# Editing a minibinder against a DUF2288 protein

The target is a small DUF2288 domain-containing protein. The site of interest runs from a helix near its N-terminus, across neighbouring strands, to a second helical stretch and nearby loops, mixing hydrophobic side chains, exposed backbone and a few charges.

Target sequence: MTDHTSTLYAKLIGETAIIEWKALERFWAKGDLIWVAPGLDLIEVASAFAQNQSETVAKWRSDGTVVPVPVDIATSLQARDPEIWAVVVSPFILIQEKTSQMH

Starting binder sequence: SIEIEMFLPTAKSLIKRAKKAMKNGASKEELELFVLALELAIEEYKKEDDEEVKEAIERMEKAKEELLEYLKN

Computed backbone of the complex, before any changes:
Amino acid sequence: MTDHTSTLYAKLIGETAIIEWKALERFWAKGDLIWVAPGLDLIEVASAFAQNQSETVAKWRSDGTVVPVPVDIATSLQARDPEIWAVVVSPFILIQEKTSQMH
Amino acid sequence: SIEIEMFLPTAKSLIKRAKKAMKNGASKEELELFVLALELAIEEYKKEDDEEVKEAIERMEKAKEELLEYLKN
């Protein structure tokens, strides 16, 4: 959690949901879903998208860590049906699988 | 639009997270961030004249009031 309060952070938090794959599937079919790898901060990635940080986004894409949801990942999400973090940054939805956190 | 279709899931998630933060004893700064997030979401949702959206707004307003009351001690 950060000490600073910014309108962008609050807006992104307000655009974030925990959701199931079935609610996201139609957006995947339209090409609107972006997968964010475990280990990255979803809000940090969303902020870069919102601020049009093209070079940063291009680097993540080339690294394979922020990419349009591939078929194999979509298939896995459908089969396992985990909870998914989703944040809307038009025209995309960025998603990251919610994993159990240890205390 | 994609934003409109995500309004209801997003509102439910935001309310749940705000209530959980209060239950877990989150810092004043974190709770104030949730108040701001709720305010911004409510303003965005008010742009739509839809019955389900109105219900979501009412629930978000109630959650905001609970946070503000909690913050007063």
């Amino acid at each position: 959690m950060t000490d600073h309060t910014s309108t962008l952070y609050a807006k992104l938090i307000g655009e974030t949901a925990i959701i199931e794959w079935k609610a996201l599937e139609r957006f995947w079919a339209k090409g609107d879903l972006i997968w964010v790898a475990p280990g990255l901060d979803l809000i940090e990635v969303a902020s870069a998208f919102a601020q049009n940080q093209s070079e940063t986004v291009a680097k993540w894409r080339s690294d394979g860590t922020v990419v349009p949801v591939p078929v194999d990942i979509a298939t896995s999400l459908q089969a396992r049906d985990p909870e998914i973090w989703a944040v809307v940054v038009s025209p995309f939805i960025l998603i990251q699988e919610k994993t159990s956190q240890m205390h | 639009s994609i934003e409109i279709e995500m309004f209801l899931p997003t509102a439910k998630s935001l309310i749940k997270r705000a209530k959980k933060a209060m239950k877990n004893g989150a810092s004043k700064e974190e709770l104030e961030l949730f108040v701001l997030a709720l305010e911004l979401a409510i303003e965005e949702y008010k742009k739509e004249d839809d019955e389900e959206v109105k219900e979501a707004i009412e629930r978000m307003e109630k959650a905001k009031e609970e946070l503000l009351e909690y913050l007063k001690n």

The binder has three helices. On the first, Ile2, Met6 and Pro9 cover a hydrophobic patch made of target Ile19, Phe27, Val88 and Ile93, while binder Ser13 and Arg17 hydrogen-bond to the target's backbone. The second lies against target Ala10, Lys11 and Ile13.

Each mutant is built from and compared with the best design so far, called the reference. All structures and outcomes here come from comparing computed models, and none is measured in the lab.

## 1. E5P and L36K

Binder Glu5 forms a salt bridge with target Arg26 and rests against target Phe27, while binder Leu36 touches target Ala10. If E5P and L36K are tested together, the mutant is predicted to come out behind the reference.

It has no reliably modelled position on the target. Proline may disturb the first helix, and lysine puts a charge beside a nonpolar methyl group, so either edit could be responsible.

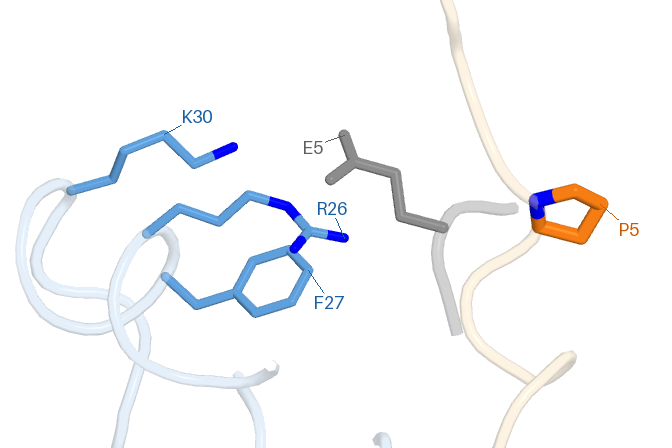
E5P laid onto the earlier design's pose, with the old side chain in gray, the new one in orange and target Arg26, Phe27 and Lys30 in blue. These views use one predicted model apiece and draw its polar contacts as dashes; some don't hold up in repeat predictions, and the text doesn't count them.

## 2. E29T and E30R

Glu29 and Glu30, on the binder's second helix, make no steady contact with the target. Swapping in E29T and E30R is expected to leave a weaker binder.

The binding mode becomes uncertain, and the original contacts do not explain why. Trading two acids for a β-branched residue and a base might affect the helix itself.

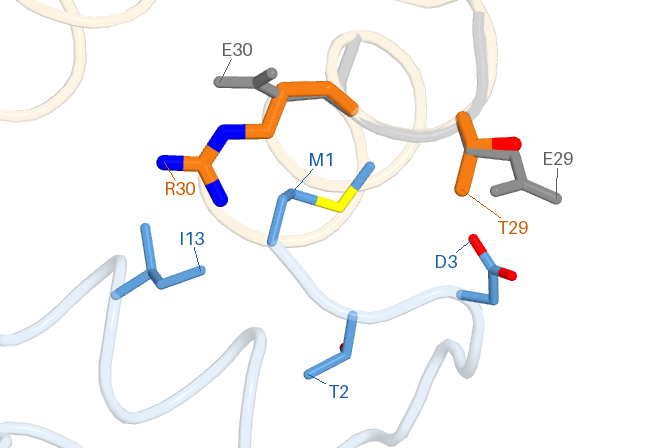
E30R and E29T overlaid on the earlier pose, with target Met1, Thr2, Asp3 and Ile13.

## 3. E5H and E30D

E5H replaces the glutamate that meets target Arg26 and Phe27, and E30D shortens an acid with no lasting target partner. Together, these edits weaken predicted binding.

No dependable arrangement of the complex emerges. Histidine is mostly neutral and probably cannot replace the salt bridge, while aspartate favors helices less than glutamate does.

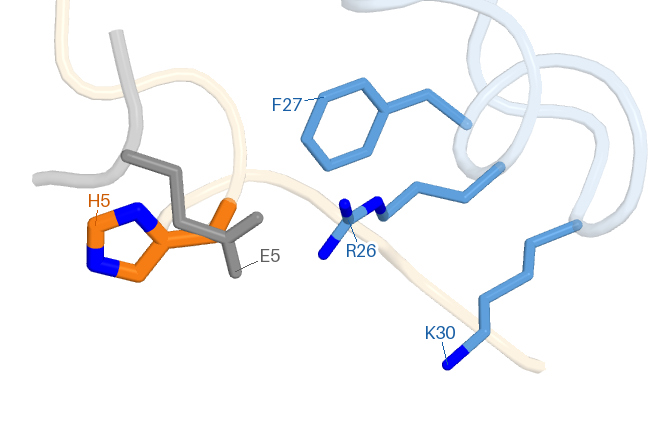
E5H with target Arg26, Phe27 and Lys30.

## 4. E5R and S13D

E5R reverses the charge facing target Arg26. S13D replaces a serine that touches target Ala17 and hydrogen-bonds to the backbone of target Ile18. Once both are in the sequence, affinity is expected to be lower.

The mutant cannot be placed with confidence. Arginine may repel target Arg26, and aspartate may be costly to strip of water so close to the target's strand.

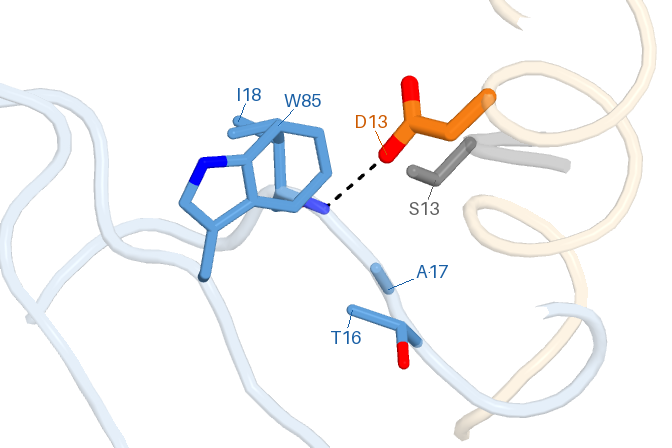
S13D with target Thr16, Ala17, Ile18 and Trp85.

## 5. E5M and S13N

E5M and S13N put neutral side chains at the same positions, one facing target Arg26 and Phe27, the other target Ala17 and Ile18. With this pair, computed affinity falls.

The placement is again too uncertain to assign contacts. Methionine cannot form a salt bridge, and asparagine may be too large for the serine's spot. Losing binder Glu5 is a recurring suspect, though it always changes alongside another residue.

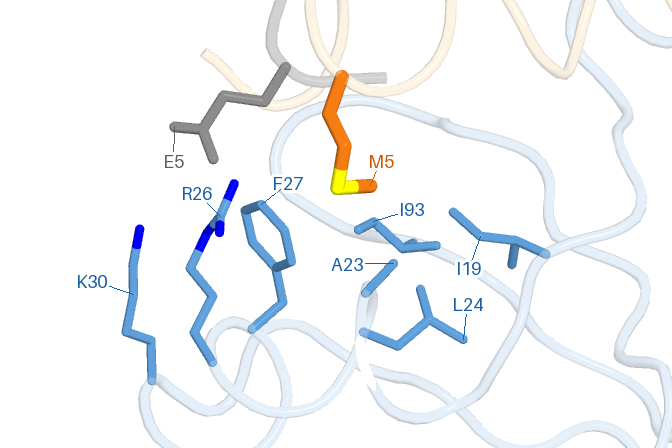
E5M with target Ile19, Ala23, Arg26, Phe27 and Ile93 among the residues drawn.

## 6. L14T and A37D

Binder Leu14 lies over target Gly14, and binder Ala37 sits against target Ala10 and Ile13. In the models, L14T with A37D seems to diminish affinity.

No convincing complex results. Aspartate probably fits poorly in a close, nonpolar contact, and threonine may be too short to cover a glycine as leucine does.

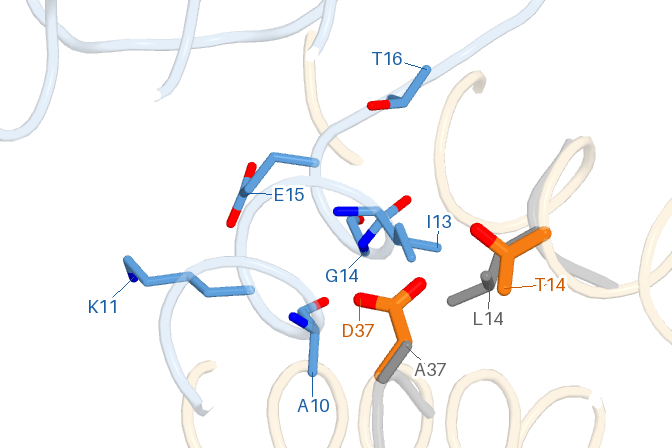
A37D and L14T overlaid on the earlier pose, with target Ala10, Lys11 and Ile13 through Thr16.

## 7. F34Y and E55K

F34Y adds a hydroxyl to the ring resting on target Ile13. E55K reverses a charge on the binder's third helix, which has no steady hold on the target. Put to the test, this mutant is predicted to finish ahead of the reference.

Binder Tyr34 only grazes target Ile13, binder Lys55 finds no partner, and binder Arg17 loses its hydrogen bond to the backbone of target Ile13. The contacts therefore do not explain the gain. Both edits carry forward into the new reference.

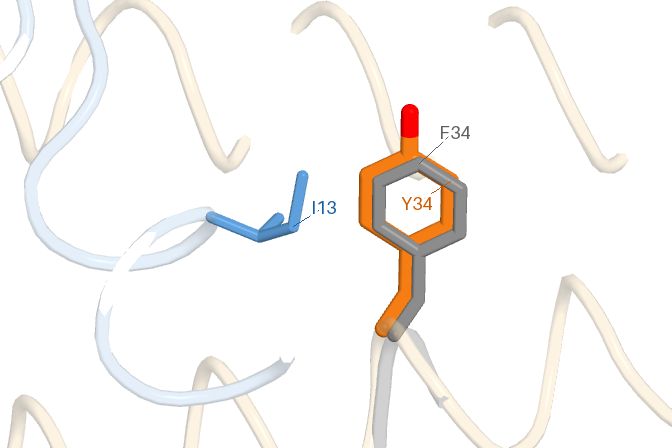
F34Y with target Ile13.

## 8. I2Q and E5A

Binder Ile2 nestles among target Phe27, Asp32 and Ile93, and binder Glu5, a turn away, meets target Arg26 and Phe27. Swapping in I2Q and E5A is predicted to leave a far weaker binder.

Its position on the target is unresolved. A polar amide on the hydrophobic patch, combined with removal of the salt bridge, plausibly loosens this whole end of the first helix.

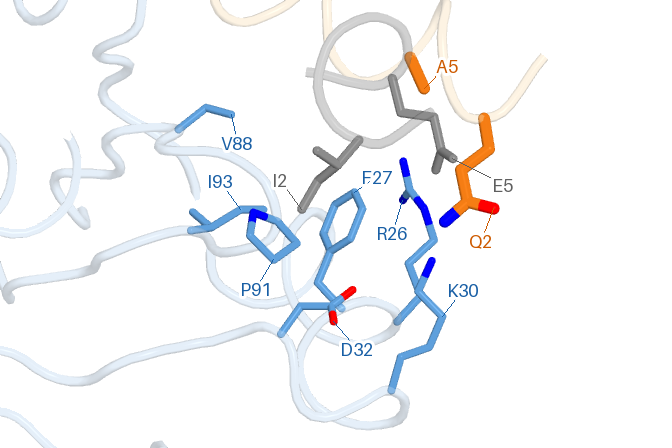
I2Q and E5A overlaid on the earlier pose, with target residues including Arg26, Phe27, Asp32 and Ile93.

## 9. T10A and A41K

T10A trims a threonine lying against target Glu15 and Thr16, and A41K lengthens a second-helix residue that only brushes target Gly14. These edits greatly strengthen predicted binding.

Binder Lys41 now lies along target Gly14, hydrogen-bonds to its backbone and forms a salt bridge with target Glu15. Binder Ala10 keeps only the Glu15 contact. Elsewhere, binder Ile2 and Glu3 reach target Val88, and binder Arg17 regains its bond to target Ile13, although binder Ser13 loses its bond to target Ile18.

The lysine's pairing with an acid is an appealing explanation, but this mutant cannot separate the two edits. Both enter the reference.

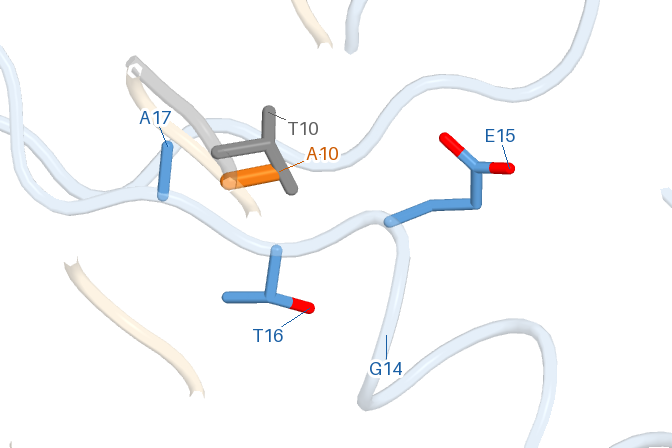
T10A with target Gly14, Glu15, Thr16 and Ala17.

## 10. I2F and L36I

Binder Ile2 now touches target Phe27, Asp32, Val88, Pro91 and Ile93, while binder Leu36 still meets target Ala10. Once I2F and L36I are in place, computed affinity is much lower.

Binder Phe2 keeps target Phe27, Val88 and Ile93 but misses the loop residues Asp32 and Pro91. Binder Ile36 retains the leucine's contact. Along the first helix, Glu5, Met6 and Ala10 part from target Phe27, Ile93 and Glu15, respectively. That spread suggests the bulky ring shifts the helix, though L36I may contribute.

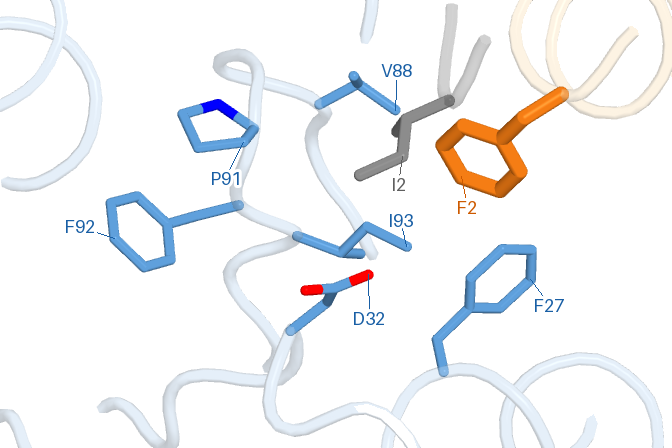
I2F with target Phe27, Asp32, Val88, Pro91, Phe92 and Ile93.

## 11. A10K and L14I

Binder Ala10 touches target Glu15, and binder Leu14 covers target Gly14. With A10K and L14I, modelled affinity falls sharply.

Binder Lys10 does form a salt bridge with target Glu15, and binder Ile14 meets target Ile13 instead of Gly14. However, binder Lys41 loses its backbone hydrogen bond, and binder Glu3 and Met6 slip off target Val88 and Ile93, respectively. A second lysine may crowd this spot, or the branched isoleucine may alter how the helix sits. An added salt bridge does not guarantee a better interface.

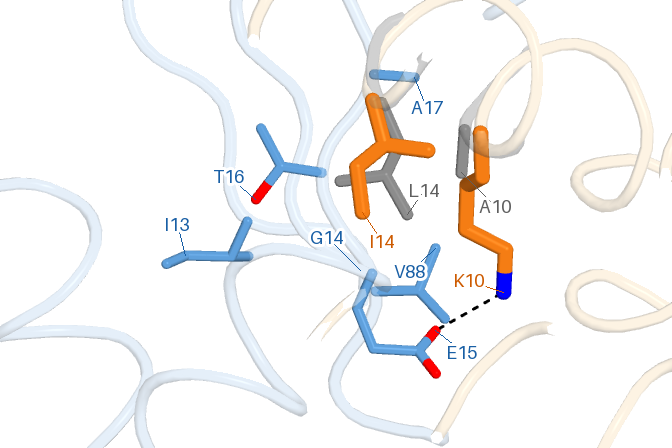
A10K and L14I with target Ile13 through Ala17 and Val88.

## 12. R17Y and K41L

Binder Arg17 hydrogen-bonds to the backbone of target Ile13 and Thr16 and leans on target Thr16 and Trp85. Binder Lys41 engages target Gly14 and Glu15. R17Y with K41L seems to diminish predicted affinity severely.

The models offer no trustworthy placement. Tyrosine cannot reproduce arginine's fan of hydrogen-bond donors, and leucine's side chain has none, so both helices probably lose a polar anchor.

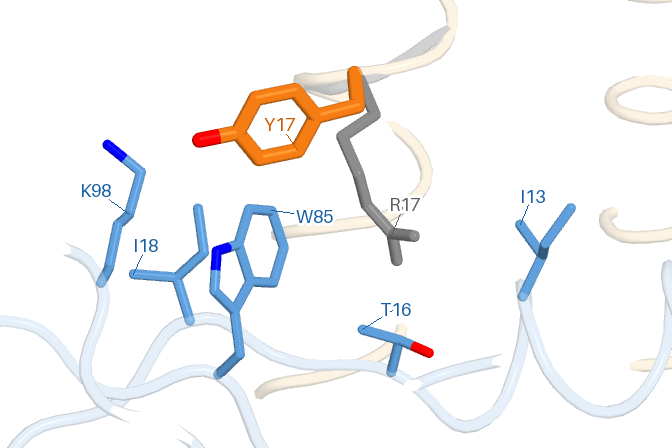
R17Y overlaid on the earlier pose, with target Ile13, Thr16, Ile18, Trp85 and Lys98.

## 13. A10T and L33I

A10T returns threonine to the position facing target Glu15, and L33I reshapes a side chain touching target Ala10. If the pair is tested, it is expected to come out ahead of the reference.

Binder Thr10 spans target Glu15, Thr16 and Ala17, and binder Ile33 reaches target Tyr9 as well as Ala10. Binder Ser13 recovers its bond to target Ile18. Binder Ile2 picks up target Ser90, while it and binder Glu3 leave target Val88. Broader packing at either edited position could account for the gain, and both edits join the reference.

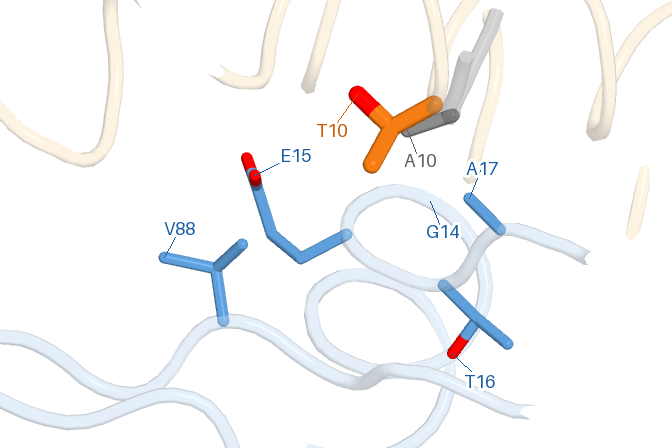
A10T with target Gly14 through Ala17 and Val88.

## 14. T10A and K41L

T10A shortens the residue spanning target Glu15 to Ala17, and K41L removes the amine that bonds to target Gly14 and Glu15. Swapping in both is predicted to leave a much weaker binder.

Binder Ala10 touches only target Glu15, and binder Leu41 rests on target Gly14 without any polar bonds. Binder Ile2 also loses target Asp32 and Ser90, and binder Met6 loses target Phe27. Nonpolar bulk appears to be a poor substitute for the lysine, though the smaller residue at position 10 may share the blame.

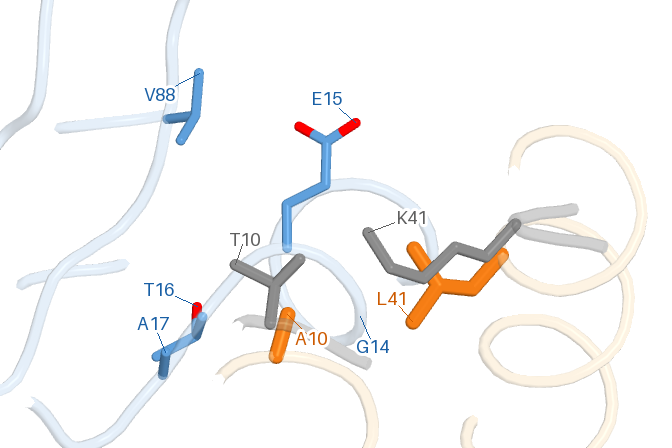
T10A and K41L with target Gly14 through Ala17 and Val88.

## 15. E3V and P9F

Binder Glu3 touches and hydrogen-bonds to target Ser90, and binder Pro9 sits on target Ile19. E3V and P9F, both toward greater hydrophobicity, weaken modelled binding.

Binder Val3 makes no lasting contact, while binder Phe9 reaches target Ile19 and Ala23. Binder Ile2 loses target Ser90, binder Ser13 its backbone bond, and binder Arg17 its contact with target Trp85. The ring may gain surface at the cost of the helix's overall fit, and the missing bond to target Ser90 could matter too.

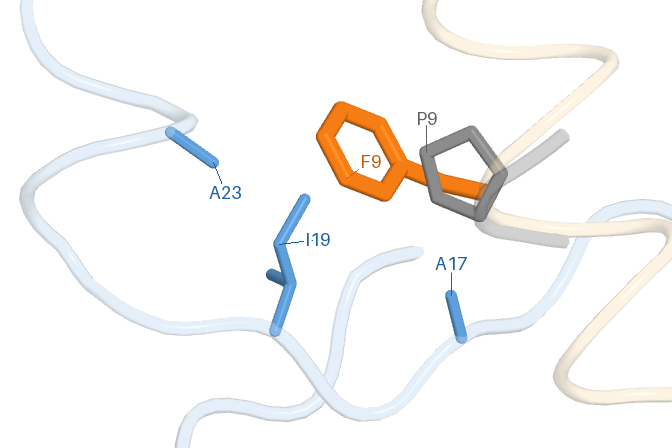
P9F with target Ala17, Ile19 and Ala23.

## 16. T10A and E58K

T10A trims the threonine over target Glu15, Thr16 and Ala17, and E58K flips a third-helix charge with no steady target contact. Once both are in the sequence, predicted affinity is lower.

Binder Ala10 retains only target Glu15, and binder Lys58 stays unengaged. Binder Ile2 and Glu3 gain target Val88, but Ile2 gives up target Ser90. Reduced packing at binder position 10 is the simplest reading, although an indirect effect of E58K cannot be excluded.

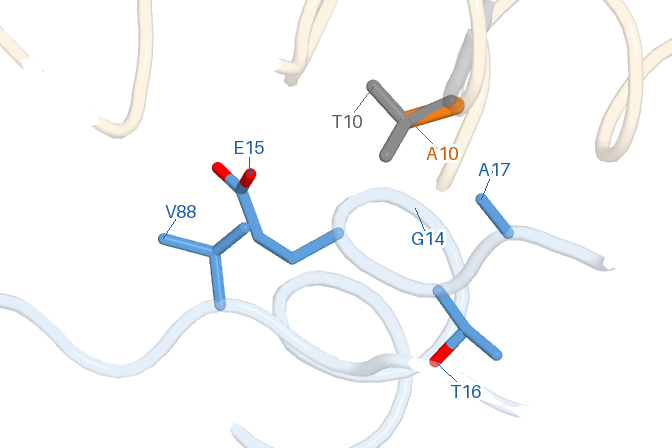
T10A with target Gly14, Glu15, Thr16, Ala17 and Val88.

## 17. L14F and A37Y

Binder Leu14 faces target Gly14, and binder Ala37 faces target Ala10 and Ile13. With the aromatic rings of L14F and A37Y, computed affinity drops steeply.

The mutant has no well-defined binding mode. The binder probably approaches the target's helix too closely here to fit the rings, especially where tyrosine replaces a lone methyl group.

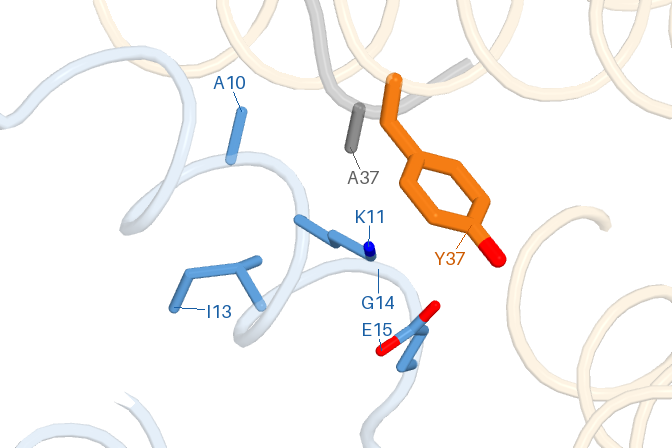
A37Y with target Ala10, Lys11, Ile13, Gly14 and Glu15.

## 18. T10A and A37S

T10A cuts back the side chain on target Glu15 to Ala17, while A37S adds a hydroxyl to the one against target Ala10 and Ile13. The pair seems to diminish modelled affinity.

Binder Ser37 touches target Ala10 and hydrogen-bonds to its backbone but no longer meets target Ile13. Binder Ala10 again keeps just target Glu15, and binder Ile2 loses target Ser90. The new hydrogen bond apparently does not repay the lost packing.

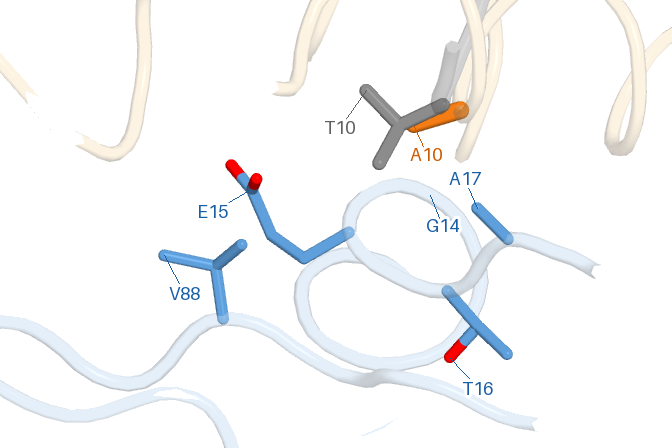
T10A shown with target Gly14 through Ala17 and Val88.

## 19. K20E and K41L

Binder Lys20, on the first helix, has no regular target partner, whereas binder Lys41 bonds to target Gly14 and Glu15. If K20E and K41L are tested, the mutant is predicted to land far behind the reference.

Binder Glu20 remains out of contact, and binder Leu41 merely skims target Gly14 and Glu15. Binder Thr10, Tyr34 and Ala37 lose target Thr16, Ile13 and Ala10, respectively. Every mutant carrying K41L suffers a large predicted loss, whatever its other edit, which suggests that the lysine's polar bonds matter without proving it.

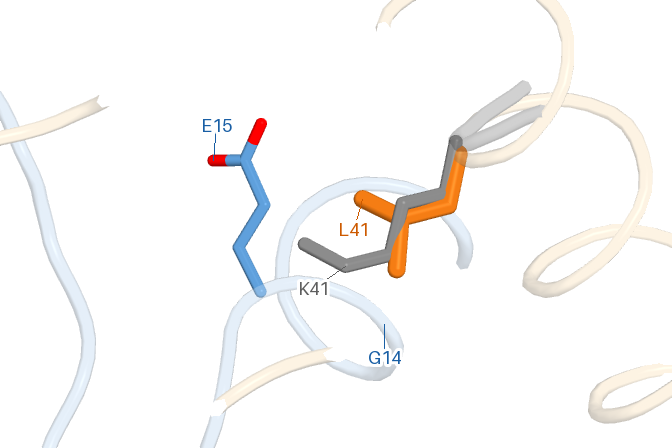
K41L with target Gly14 and Glu15.

## The resulting design

The best design is mutant 13, which is predicted to bind far better than the starting binder. It carries L33I, F34Y, A41K and E55K, with position 10 back at its original threonine.

Its sequence: SIEIEMFLPTAKSLIKRAKKAMKNGASKEELEIYVLALELKIEEYKKEDDEEVKKAIERMEKAKEELLEYLKN

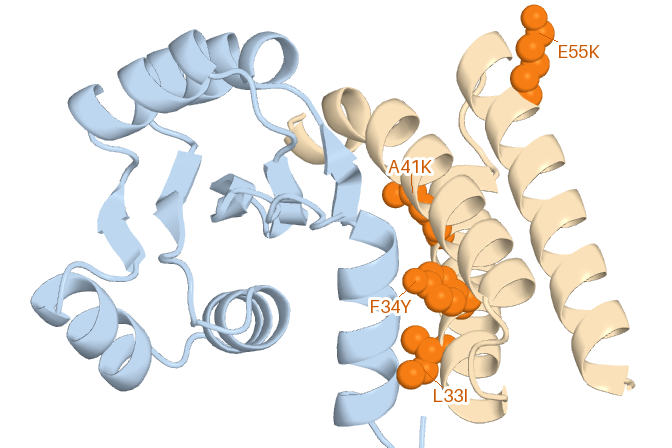
The whole final complex, with the target in pale blue, the binder in pale orange and side chains that differ from the start as orange spheres.

## What this target wants from a binder

Because the edits come in pairs, preferences at single positions are inferences. At the start of the binder's first helix, the predictions favor moderately sized nonpolar residues, Ile2, Met6 and Pro9, over target Ile19, Phe27, Val88 and Ile93. Acids flank them, with binder Glu3 bonding to target Ser90 and binder Glu5 to target Arg26. Farther along, they favor the binder's compact Thr10 and Ser13 against the target's strand, its Leu14 over target Gly14, and its Arg17 donating hydrogen bonds to the target's backbone.

On the second helix, the predictions favor a largely nonpolar face of Ile33, Tyr34, Leu36, a small Ala37 and Leu40 around target Ala10 and Ile13. Complementary charges follow: binder Lys41 reaches target Gly14 and Glu15, and binder Glu44, which no mutant alters, pairs with target Lys11.

The models disfavor mutants that put aromatic rings at binder positions 2, 9, 14 or 37, put polar groups at 2 or 37, or give up the bonds made by binder Glu5, Arg17 or Lys41. They also tend to disfavor a new local contact that comes with lost packing elsewhere along the helices.